Scientist: The target is Arabidopsis thaliana S-protein homolog 13 (SPH13): GRLELKNEISGVASVRKAKLAVRCWSNEDDLGWNMLKPKQSRIWKFTTMNMWPFQKTEFRCQFRSGFGTTNEDVVTVFSVKDGFRKQCGVGGDECFWVAKRDGFYLRRIVKDGGGDSRKKYVDVLKSKWVWKW

The starting nanobody is: QVQLQESGGGLVQAGGSLRLSCAASGFTFDEHFMGWYRQAPGKEREFVAAISTNDHTYYADSVKGRFTISRDNAKNTVYLQMNSLKPEDTAVYYCATTDFDYEDWEYKFDHWGQGTQVTVSS

The two are predicted to dock like this:
Amino acid sequence: GRLELKNEISGVASVRKAKLAVRCWSNEDDLGWNMLKPKQSRIWKFTTMNMWPFQKTEFRCQFRSGFGTTNEDVVTVFSVKDGFRKQCGVGGDECFWVAKRDGFYLRRIVKDGGGDSRKKYVDVLKSKWVWKW
Amino acid sequence: QVQLQESGGGLVQAGGSLRLSCAASGFTFDEHFMGWYRQAPGKEREFVAAISTNDHTYYADSVKGRFTISRDNAKNTVYLQMNSLKPEDTAVYYCATTDFDYEDWEYKFDHWGQGTQVTVSS
Repeated sequence: GRLELKNEISGVASVRKAKLAVRCWSNEDDLGWNMLKPKQSRIWKFTTMNMWPFQKTEFRCQFRSGFGTTNEDVVTVFSVKDGFRKQCGVGGDECFWVAKRDGFYLRRIVKDGGGDSRKKYVDVLKSKWVWKW
Repeated sequence: QVQLQESGGGLVQAGGSLRLSCAASGFTFDEHFMGWYRQAPGKEREFVAAISTNDHTYYADSVKGRFTISRDNAKNTVYLQMNSLKPEDTAVYYCATTDFDYEDWEYKFDHWGQGTQVTVSS
């Protein structure tokens, strides 16, 4: 499997305002808080055939942007559970998430192009940025 | 340098209304959350209302339905319309702005105005 989180926050007066703080973890790994600069990605590659309970079954993240947080404090960004994998698009083994100025999006690859040389994406809003005090 | 200046406070009878204003300078106003806090004598400063960069509003339970926060990005000004005022609303009201601190990984209200007194008589 593959999980990508990309920071596409733009249209800001200061680059510092476009930074994204991310804390992601699985059953085995917690990397703590890290910063994604504009246009930067974090990528995790893993085997979905590894046996539970000793392997990663879910990836969960918290987000802090210059414009707020996600509505749910903890967002599941990858899971081997049935319904979740369908959300990530064709195959369900790769999930791609994008932070934008107005919110956090799931980016799906759709199969409606005339050929394989030009893939199309649909960005589905997961959460607008909100304030949590 | 960030500057926040509140105005519009005063003495009002219970059931009355006031509109507070906060003029802001020294930062990119439309990229910051703006908020109002208040502090009564002998009490800790408490949250009243906040407005996001996309105009989402947030209110303390004690003021919901009575207070309305708004912003005018062209004037770099945030407002607090206070209706149906009660003696319990008596406090110094502070305008504040917040930013994310990438060293402590938390949001902080790190700039405050001087405050404006609101007194509600019974």

Where do they meet?

Colleague: Numbering each chain sequentially, the site spans the target's basic Arg16 and Lys17, a patch around Ala21 and Met35, the Ser65 to Thr69 loop, and a tail bearing Trp131 and Trp133. All structures and outcomes here are computed predictions, not laboratory measurements.

Scientist: What comes of changing the binder's histidine 32 to tryptophan in CDR1 and tyrosine 102 to methionine in CDR3?

Colleague: The pair ranks worse than the start. Originally, His32 grazes target Lys17, and Tyr102 rests against target Lys19, Ala21 and Met35. The variant cannot be placed reliably, so contacts offer no explanation.

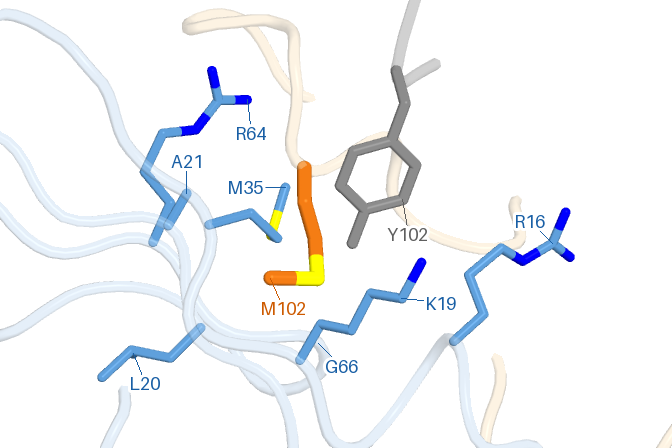
Tyrosine 102 to methionine near target Lys19, Ala21 and Met35, with the old side chain overlaid in gray, the new in orange and the target in blue. Here and below, any dashes link polar atoms that lie close in one sampled model; the text counts only contacts that most of the models share.

Scientist: And histidine 32 to tyrosine with tyrosine 102 to phenylalanine?

Colleague: That ranks far better and becomes the running best. Tyr32 hydrogen-bonds to target Arg16 and leans on Lys17, while Phe102 keeps the old ring's partners, which may prefer it without a hydroxyl. Binder Phe109 leaves target Trp131. Neither mutation can take sole credit.

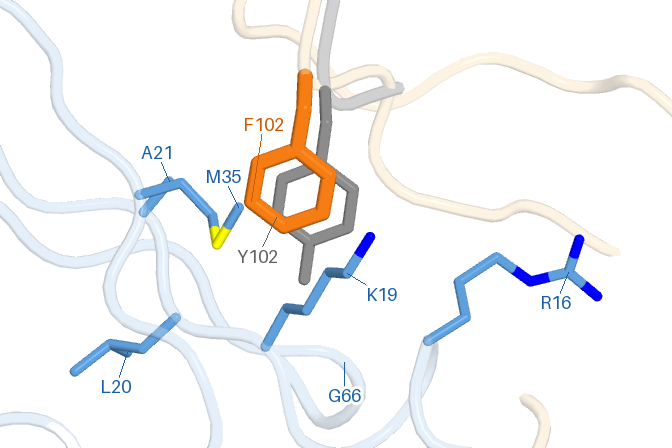
Tyrosine 102 to phenylalanine beside target Lys19, Ala21 and Met35.

Scientist: What about phenylalanine 102 to tyrosine plus tryptophan 105 to aspartate, both in CDR3?

Colleague: This round ranks far worse, with no dependable pose. Trp105 had covered target Ala21, Trp33, Asn34 and Met35, next to Phe102's patch. A small charged group probably suits that surface poorly, though the two effects cannot be separated.

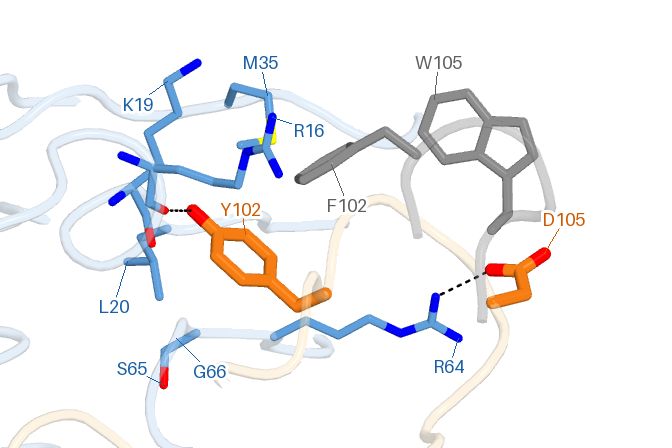
Phenylalanine 102 to tyrosine and tryptophan 105 to aspartate, old binder overlaid on the new pose, near target Lys19, Met35 and Arg64.

Scientist: How does threonine 98 to valine, in CDR3, fare?

Colleague: It ranks about level and is not kept. Both similarly shaped residues touch target Trp131. Elsewhere, gains and losses may cancel: binder Ala50 reaches that tryptophan, for instance, while Tyr32 loses target Arg16 and Lys17.

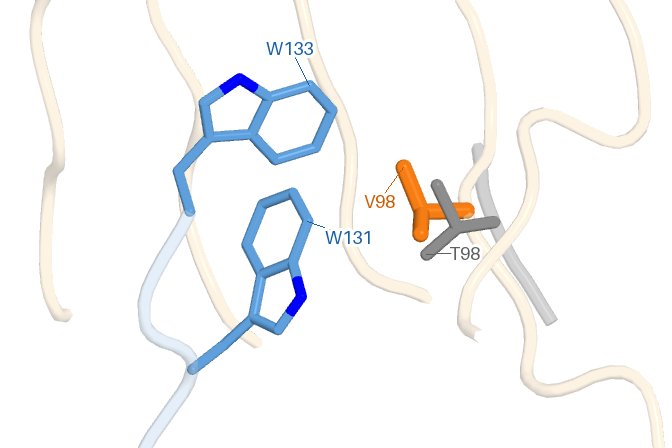
Threonine 98 to valine, with target Trp131 and Trp133.

Scientist: What does tyrosine 32 to tryptophan do?

Colleague: It ranks far worse than the running best. Tyrosine had engaged target Arg16 and Lys17. The bulkier indole lacks its hydroxyl and may not fit there, but the new pose is too uncertain to tell.

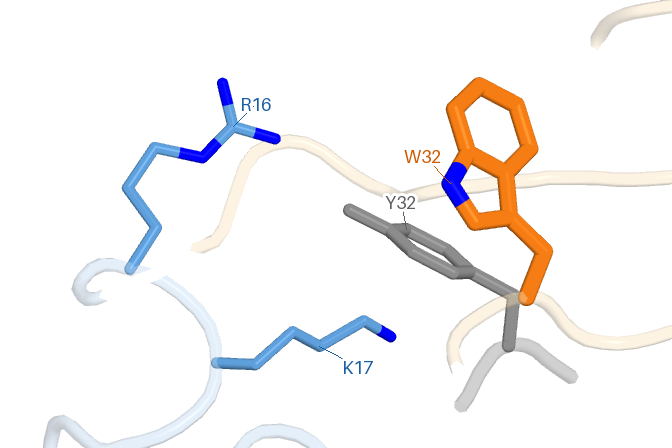
Tyrosine 32 to tryptophan, with target Arg16 and Lys17.

Scientist: And phenylalanine 102 to tyrosine with phenylalanine 109 to alanine, also in CDR3?

Colleague: Together they rank far worse, and no trustworthy pose emerges. Phe102 had lain against the target's Ala21 patch, whereas Phe109 had no stable target contact. The hydroxyl may be unwelcome, or Phe109 may support its own loop.

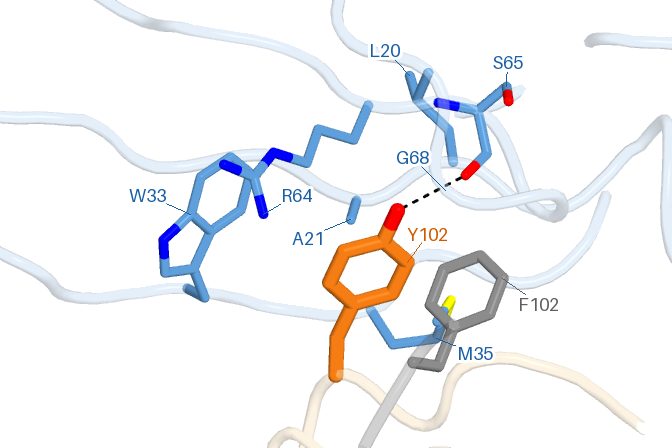
Phenylalanine 102 to tyrosine near target Leu20, Ala21 and Met35.

Scientist: What happens with threonine 98 to leucine?

Colleague: The ranking is essentially unchanged, so threonine stays. Leucine also meets target Trp131. Binder Asp110 gains a salt bridge to target Arg16, but Tyr32 loses its hydrogen bond there, and binder Thr53 leaves target Phe67.

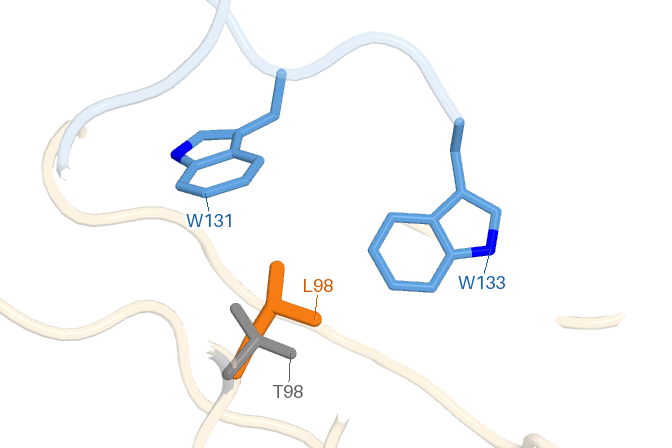
Threonine 98 to leucine, with target Trp131 and Trp133.

Scientist: And threonine 98 to isoleucine?

Colleague: Isoleucine ranks better and is carried forward. It keeps target Trp131 and adds Trp133, while binder Ala50 and Ser52 close onto Trp131. Target Arg16 again trades the bond from binder Tyr32 for a bridge from Asp110. Since valine and leucine make little difference, the site may favor branching near the backbone combined with extra reach.

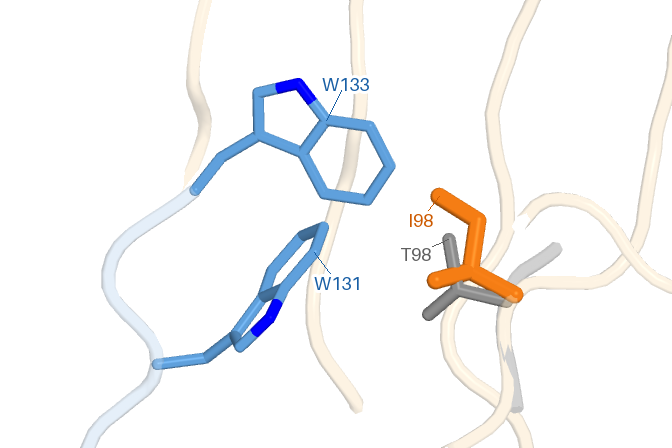
Threonine 98 to isoleucine, with target Trp131 and Trp133.

Scientist: How about phenylalanine 33 to arginine, in CDR1?

Colleague: That mutation ranks worse. Phenylalanine touches target Phe67, Gly68 and Trp131. Arginine keeps Trp131 and reaches Trp133, bonding to its backbone, but abandons the other two. Binder Phe47, Ala50 and Ser52 also lose tail contacts, so the hydrogen bond apparently cannot repay the lost packing.

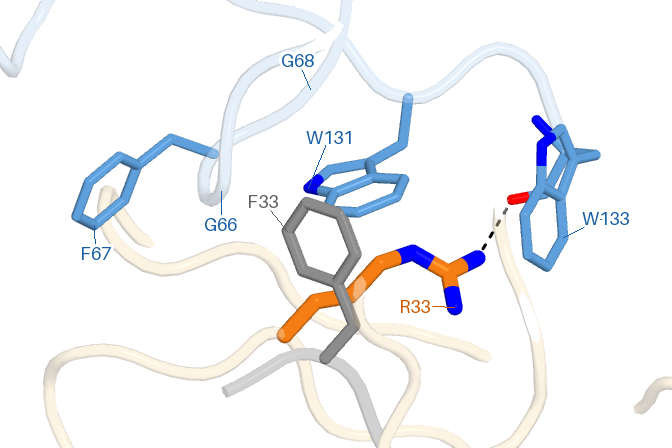
Phenylalanine 33 to arginine among target Phe67, Gly68, Trp131 and Trp133.

Scientist: What of isoleucine 51 to tyrosine, in CDR2?

Colleague: It ranks worse. Isoleucine only brushes target Trp131, and tyrosine finds no lasting partner. The harm may be indirect, since binder Phe33 shifts off target Phe67 and Gly68 toward Trp133.

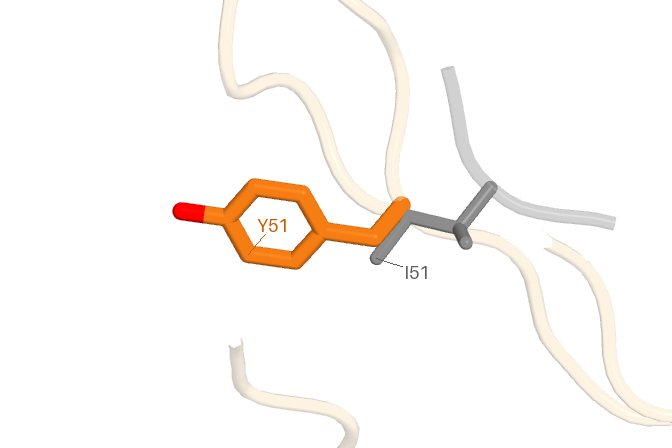
Isoleucine 51 to tyrosine, with no target residue near enough to draw.

Scientist: And phenylalanine 33 to isoleucine?

Colleague: This ranks better, giving a new running best. Isoleucine retains target Phe67 and Trp131 but releases Gly68, which binder Tyr107 picks up. Binder His56 gains target Lys132, and binder Phe109 replaces Ile98 against target Trp133. A smaller hydrophobic residue may let its neighbors settle more comfortably.

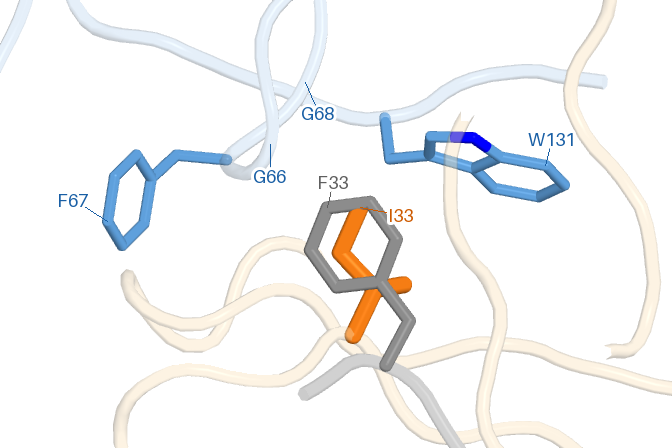
Phenylalanine 33 to isoleucine beside target Phe67, Gly68 and Trp131.

Scientist: What follows from alanine 50 to methionine, in CDR2, with tryptophan 105 to tyrosine?

Colleague: The combination ranks far worse. Methionine meets target Trp131 as alanine does, while tyrosine keeps target Ala21, Trp33 and Asn34 but misses Met35. Binder Glu31 also loses its salt bridge to target Arg101. Crowding at 50, reduced coverage at 105, or both could be responsible.

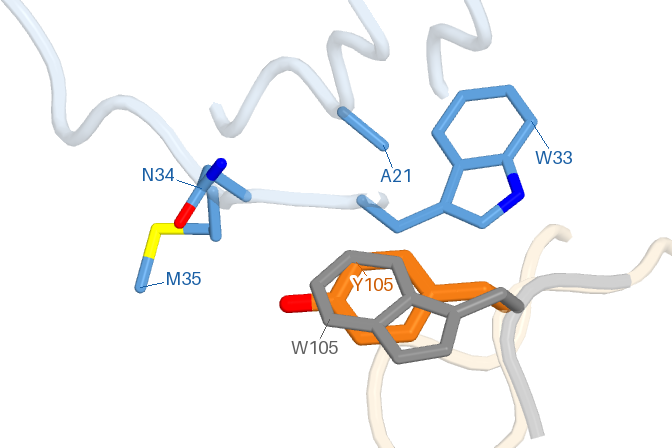
Tryptophan 105 to tyrosine, with target Ala21, Trp33, Asn34 and Met35.

Scientist: How does phenylalanine 100 to glutamine, in CDR3, compare?

Colleague: It ranks far worse. The ring's packing against target Ala21 and Arg64 disappears, leaving a hydrogen bond from the glutamine's backbone to target Arg16. A flexible polar side chain seems a poor substitute for that flat nonpolar face.

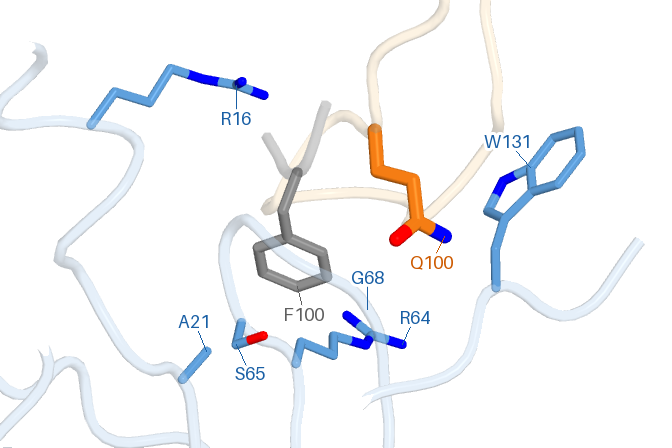
Phenylalanine 100 to glutamine near target Arg16, Ala21 and Arg64.

Scientist: And tryptophan 105 to alanine?

Colleague: Alanine ranks worse. It still touches target Trp33 but loses Ala21, Asn34 and Met35, suggesting that the indole's breadth matters.

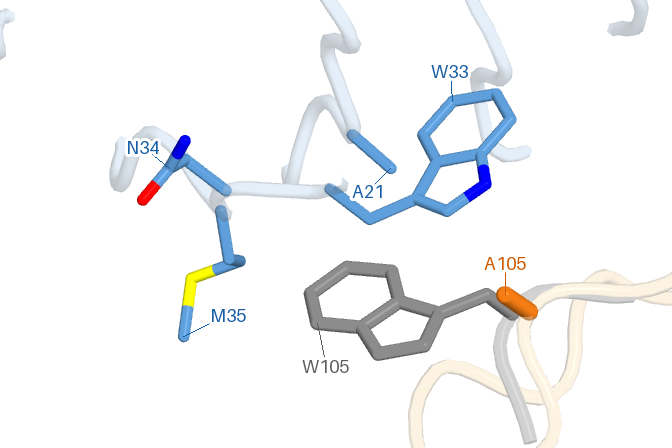
Tryptophan 105 to alanine, with target Ala21, Trp33, Asn34 and Met35.

Scientist: Which design is best overall?

Colleague: The one carrying Tyr32, Ile33, Ile98 and Phe102, which ranks far better than the start and has a confidently predicted interface: QVQLQESGGGLVQAGGSLRLSCAASGFTFDEYIMGWYRQAPGKEREFVAAISTNDHTYYADSVKGRFTISRDNAKNTVYLQMNSLKPEDTAVYYCATIDFDFEDWEYKFDHWGQGTQVTVSS

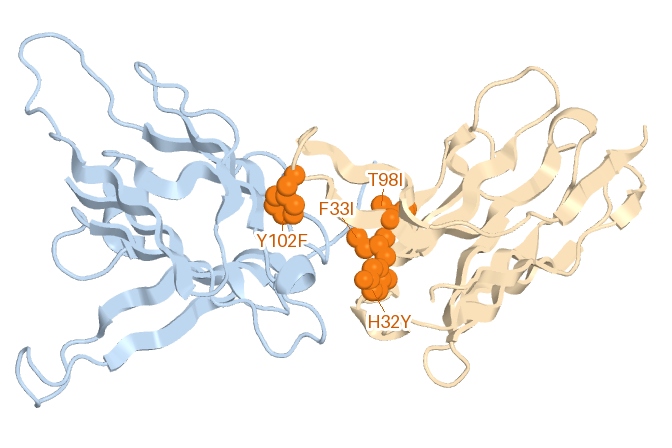
The final complex, with the target pale blue, the binder pale orange and side chains differing from the start as orange spheres.

Scientist: So what does this target want from a binder?

Colleague: The predictions favor an aromatic CDR3, with Phe100, Phe102 and Trp105 around target Ala21, and Tyr107 hydrogen-bonding to the backbone of target Ser65 and Gly68. Against target Trp131 they favor isoleucine at binder positions 33 and 98, with binder Phe47, His56 and Tyr58 also lining the tail. Binder Tyr32 rests on target Lys17, and the binder's acidic Glu31, Asp99 and Asp110 pair with basic target residues, though those acids are never varied.

They argue against tryptophan at 32, arginine at 33, tyrosine at 51, glutamine at 100 and shrinking Trp105. Replacing Ala50, Phe102 or Phe109 also deserves caution, but that evidence comes only from paired mutations.